The binder covers a patch of MliC, a membrane-bound lysozyme inhibitor from Fulvimonas soli, where strands and loops present a mix of nonpolar, polar and charged side chains. It is a nanobody, with residues numbered sequentially along each chain rather than by an antibody scheme. All structures and effects here come from computed predictions, not measurements.

The target: MSAARRMPRGAALLAAVFAIAGCRHRASLEMTPSNFSECGGPNVVAHVKWRASDNPDDPISIYVSSVGQPPKLWYTGAHSGELDTGPWMSDGATLLLQDARGKVLARRTMTSTDCPPGAPVAGH

The starting binder: EVQLVESGGGLVQTGDSLRLSCAASGSTIGFAPAAWFRQAPGKQRELVARVGFMDSTDYADFAKVRFTISRDTAKQTVYLQMSSLRPEDTAVYYCAVVKRGRVYWGQGTQVTVSS

At the outset, the binder's CDR1 lies against the target's P42, N43 and W88. CDR2 covers the stretch from V64 to W74, and CDR3 reaches the acidic E38, D91 and D114. Each swap changes a binder residue.

## Step 1: positions 31 and 101

Does F31H with G101N reduce binding? No, the pair is predicted to increase it, and both swaps enter the running best.

In CDR1, H31 keeps phenylalanine's backbone hydrogen bond to the target's N43 and still rests on W88, but no longer packs on N43. In CDR3, N101 grazes the target's V67 and D91, where glycine had no steady contact. CDR2 loses hydrogen bonds to K72 and Q69, so the contacts leave the gain unexplained.

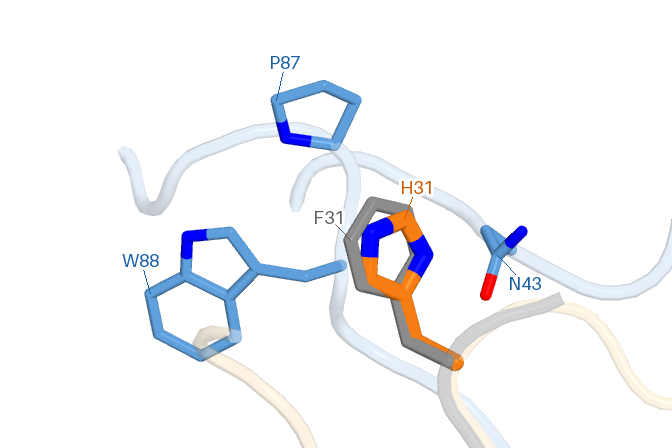
F31H beside the target's N43, P87 and W88, with the old side chain gray, the new one orange and target residues blue. The close-ups each come from a single predicted structure, whose polar contacts are dashed; the description keeps to bonds found in a majority of the models.

## Step 2: positions 30 and 100

Would ordering G30D with R100K give us a better binder? No, a worse one, by prediction.

D30 settles against the target's P42, which glycine only brushed. Like arginine, K100 forms salt bridges with the target's E38 and D114 and hydrogen bonds with S112. It adds a salt bridge to D91, but loses the backbone bond there and the packing on T113 and D114. Arginine's broad, flat tip may fit better, though D30 could also be responsible.

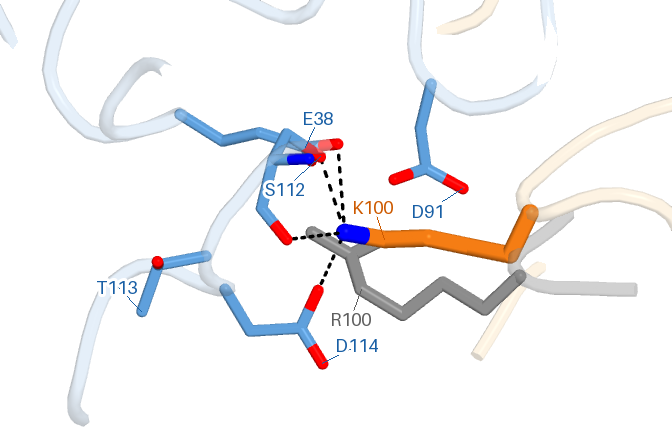
R100K among the target's E38, D91, S112, T113 and D114.

## Step 3: positions 50 and 100

Should we prioritize R50I with R100G? No, predicted binding falls sharply.

No reliable pose emerges. Isoleucine's side chain cannot replace R50's hydrogen bond to the target's G68 backbone, and glycine offers no charge to the acidic patch. Either loss could matter.

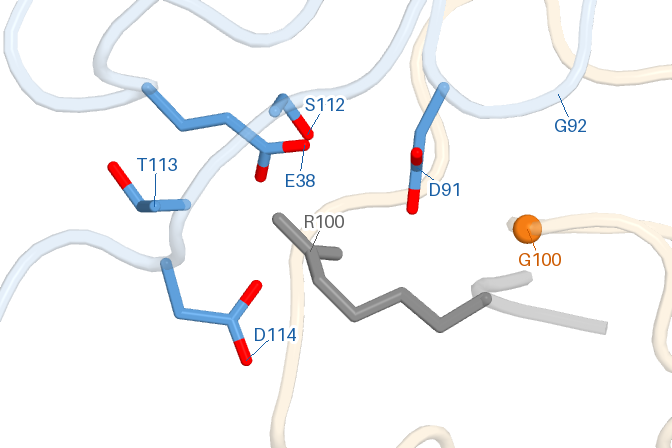
R100G with the target's E38, D91, S112 and D114.

## Step 4: position 31

Is H31E harmful or helpful? Harmful, the model suggests.

Glutamate keeps the backbone bond to the target's N43 and the contact with W88, and the binder's M54 even regains its bond to K72. The contacts show no obvious cause, but a ring may suit the tryptophan better than a carboxylate that prefers water.

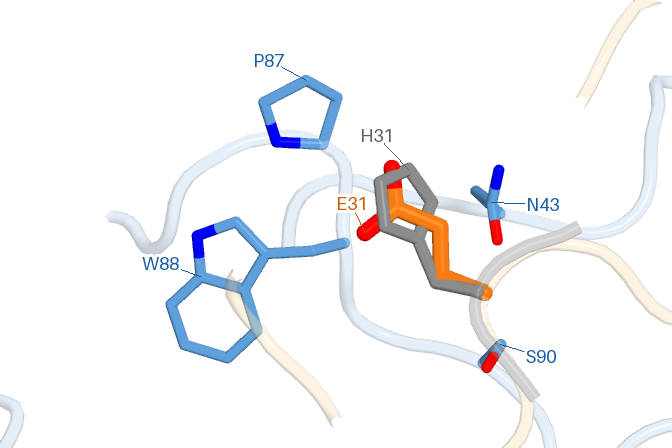
H31E near the target's N43, P87, W88 and S90.

## Step 5: positions 53 and 100

In short, what is the expected effect of F53Q with R100N? They are expected to diminish binding.

In CDR2, F53 lies on the target's V64, S66, G92 and A93. Glutamine keeps V64, reaches W88 and hydrogen-bonds to S66, but leaves G92 and A93. The short, neutral N100 only skims D91 and D114. Lost nonpolar cover and lost salt bridges may both contribute.

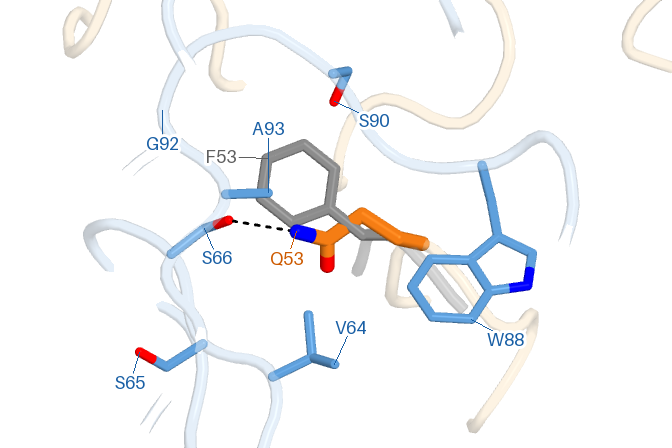
F53Q beside the target's V64, S66, W88, G92 and A93.

## Step 6: position 100

Would R100S tighten or loosen the grip on the target? Loosen it, according to the prediction.

Serine hydrogen-bonds to the target's D91 but gives up E38, S112, T113 and D114, while CDR2 contacts also shift. This lone swap suggests that arginine's reach and charge are useful here.

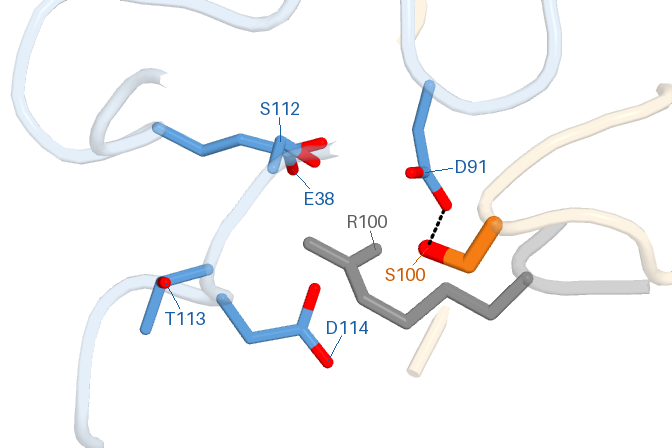
R100S with the target's E38, D91, S112 and D114.

## Step 7: positions 30 and 98

Does G30M with V98A reduce binding? Yes, predicted binding drops.

M30 scarcely meets the target's N43, and A98 in CDR3 grazes V67 just as valine did. The direct contacts explain little. Replacing a flexible glycine or trimming valine may reshape the loops, and the binder's V51 does lose its backbone bond to Q69.

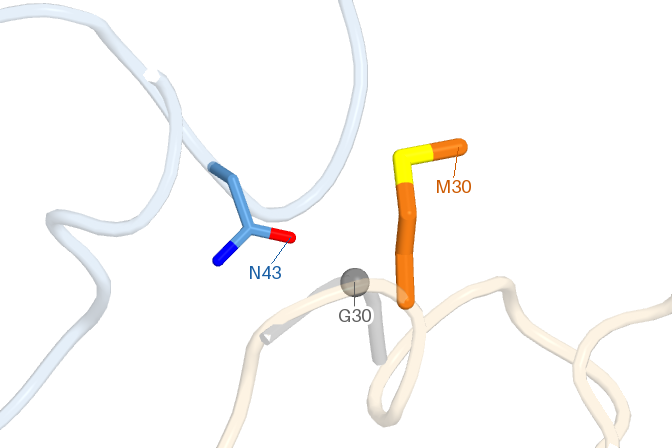
G30M near the target's N43, with the old binder laid onto the new pose.

## Step 8: positions 56 and 100

Would ordering S56N with R100Q give us a better binder? No, an equivalent one is predicted, and the running best stays.

N56 in CDR2 leans on the target's K72 as serine did. Q100 packs on D91 and keeps the backbone bond there, but loses the salt bridges and the bonds to S112. Glutamine may fit better than shorter polar residues, or N56 may compensate. Either way, charge at 100 is not always required.

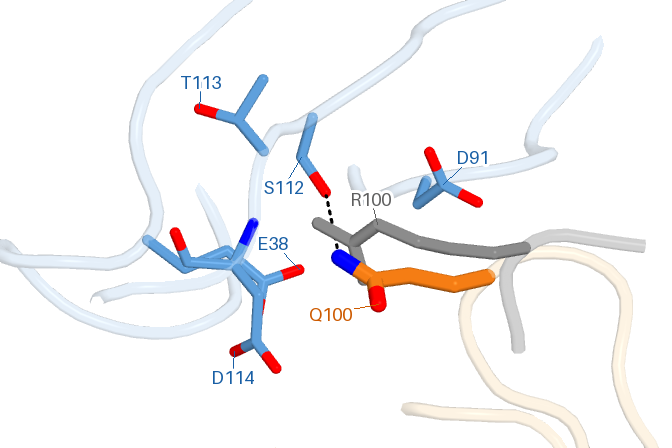
R100Q among the target's E38, D91, S112 and D114.

## Step 9: positions 50 and 53

Should we prioritize R50H with F53M? Yes, computed binding rises, and both swaps join the running best.

H50 preserves arginine's hydrogen bond to the target's G68 backbone and its packing on Q69. M53 leaves V64, S66 and G92, keeps A93, and gains W88 and Q69, the latter with a backbone hydrogen bond. The binder's D58 also forms a salt bridge with the target's K72. A compact histidine and a pliable methionine may let CDR2 seat better.

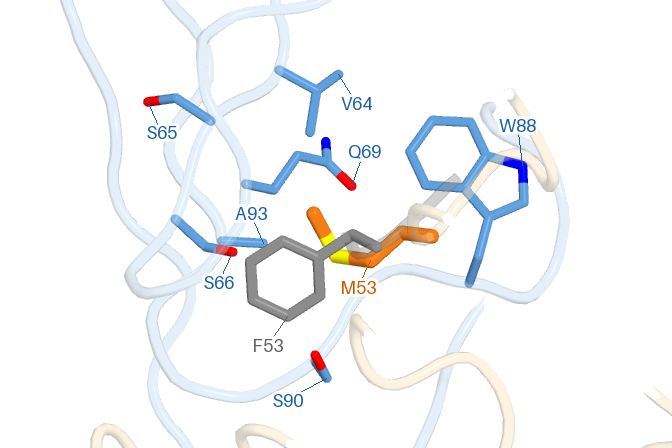
F53M with the target's V64, S66, Q69, W88 and A93.

## Step 10: positions 53 and 100

Is M53E with R100K harmful or helpful? Apparently harmful, in the model.

E53 hydrogen-bonds to the target's S66 and keeps W88, but loses Q69 and A93. K100 holds D91, S112 and D114 but lets go of E38. The binder's H50 also loses its bond to G68. A charge may sit poorly on methionine's partly nonpolar seat, though the two effects cannot be separated.

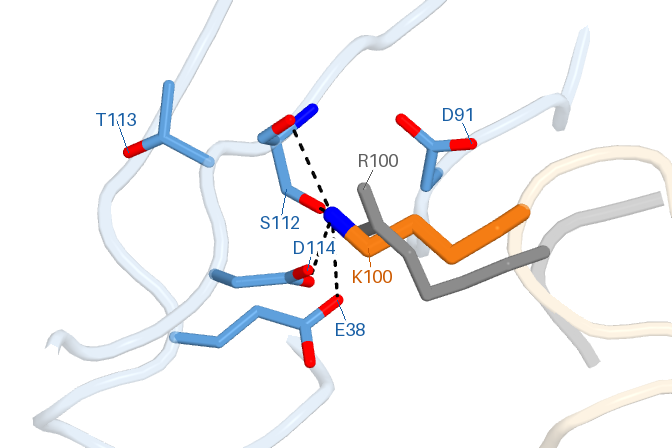
R100K beside the target's E38, D91, S112 and D114.

## Step 11: positions 98 and 100

What effect should we expect from V98L with R100Q? Binding is expected to diminish greatly.

The model cannot place this variant with confidence. In the running best, V98 packs against the target's V67 and G68, where the longer leucine may not fit. R100Q was tolerated in step 8, which points toward leucine, but the surrounding design has since changed.

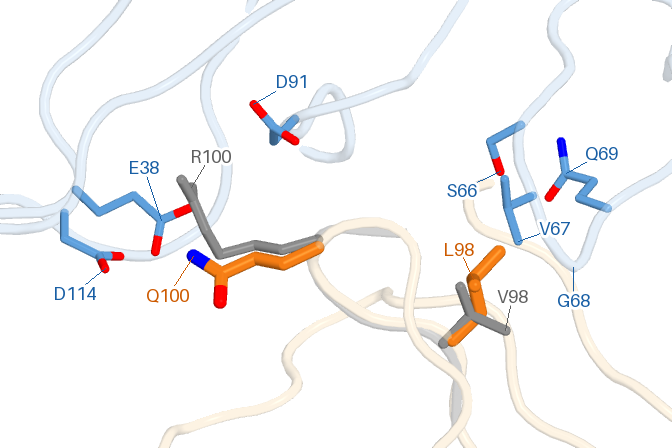
R100Q and V98L near the target's E38, V67, G68, D91 and D114, with the variant laid onto the earlier design's pose.

## Step 12: positions 53 and 54

Would M53S with M54F tighten or loosen the grip? Loosen it considerably, the prediction says.

No dependable pose remains. Serine offers little to cover the target's W88 and A93. M54 had nestled among V64, K72, W74 and W88, where a rigid ring may fit less easily than a flexible chain.

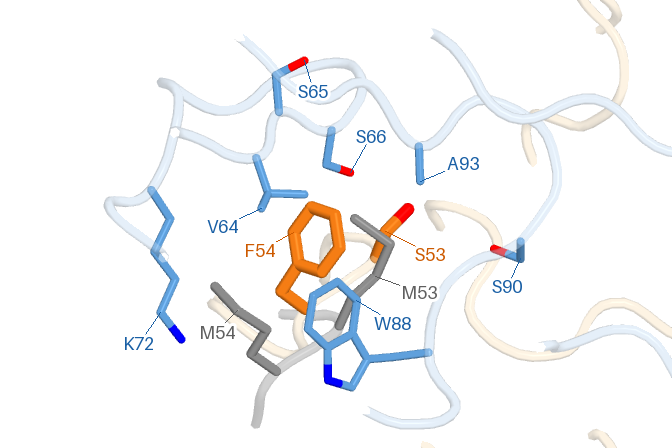
M54F and M53S near the target's V64, K72, W88 and A93.

## Step 13: positions 29 and 31

Does I29L with H31F reduce binding? Yes, the predicted reduction is large.

The binder's placement becomes uncertain. I29 only brushed the target's P42, while H31 lay on N43 and W88. Phenylalanine made those same contacts at the start, so it is an unlikely sole cause, and leucine may alter the shape of CDR1.

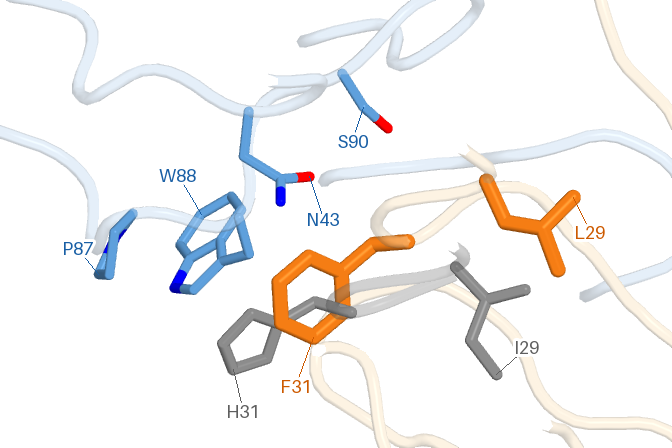
H31F and I29L beside the target's N43, P87, W88 and S90.

## Step 14: position 50

Would ordering H50R give us a better binder? No, it is modelled as a worse one.

Arginine makes the same contacts with the target's G68 and Q69. However, the binder's M53 loses its backbone bond to Q69, and D58 its salt bridge to K72. This isolated reversal supports histidine alongside M53, perhaps because the longer arginine displaces its neighbours.

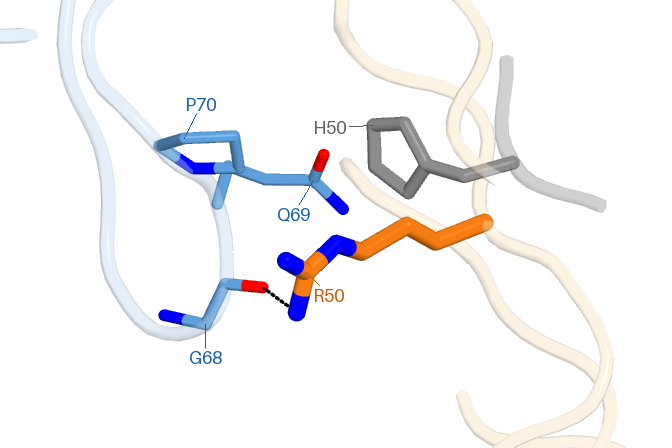
H50R at the target's G68, Q69 and P70.

## Step 15: positions 30 and 98

Should we prioritize G30A with V98K? No, computed binding falls steeply.

There is no trustworthy pose to inspect. Lysine brings length and charge to valine's nonpolar contact with the target's V67 and G68. Alanine may restrict the backbone near P42 and N43. Either could account for the fall.

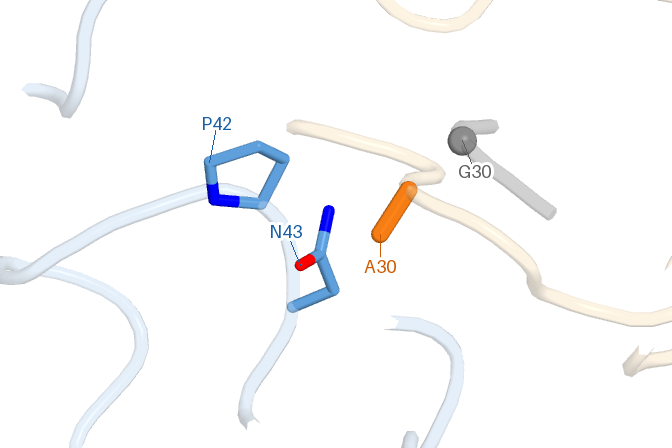
G30A near the target's P42 and N43.

## Step 16: position 99

Is K99R harmful or helpful? Helpful, by prediction, and it enters the running best.

R99 in CDR3 retains lysine's salt bridge to the target's E38, and the neighbouring R100 now packs against E38 too. Arginine spreads its charge over a flat group that may engage the carboxylate more fully.

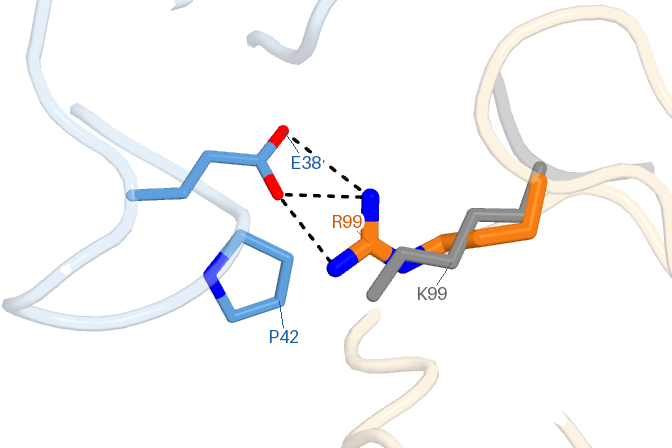
K99R beside the target's E38 and P42.

## What the target wants

The best design overall carries F31H, R50H, F53M, K99R and G101N: EVQLVESGGGLVQTGDSLRLSCAASGSTIGHAPAAWFRQAPGKQRELVAHVGMMDSTDYADFAKVRFTISRDTAKQTVYLQMSSLRPEDTAVYYCAVVRRNRVYWGQGTQVTVSS

It is predicted to bind far better than the start, with moderate confidence in its interface.

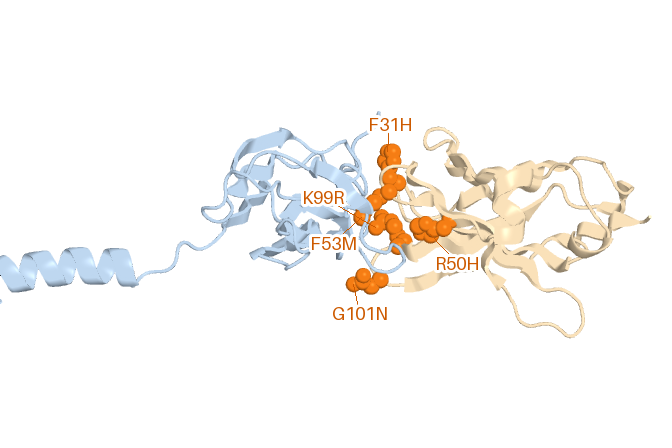
The final complex, with the target pale blue, the binder pale orange and side chains that differ from the start as orange spheres.

In CDR3, the predictions favor arginines at 99 and 100, facing the target's acidic patch around E38 and D91, although glutamine at 100 held level in one pairing. They also favor a compact valine at 98 against V67 and G68.

In CDR2, they favor histidine at 50, bonded to the G68 backbone, and flexible, nonpolar methionines at 53 and 54 over the target's A93, V64, W74 and W88. The binder's D58 supplies a charge partner for K72. In CDR1, they favor histidine at 31 against N43 and W88.

The clearest swaps to avoid are glutamate at 31, serine at 100 and a return to arginine at 50. Polar residues at 53, a ring at 54, and replacements for I29, G30 or V98 also fare poorly in the predictions, but only in pairs, so those warnings are less certain.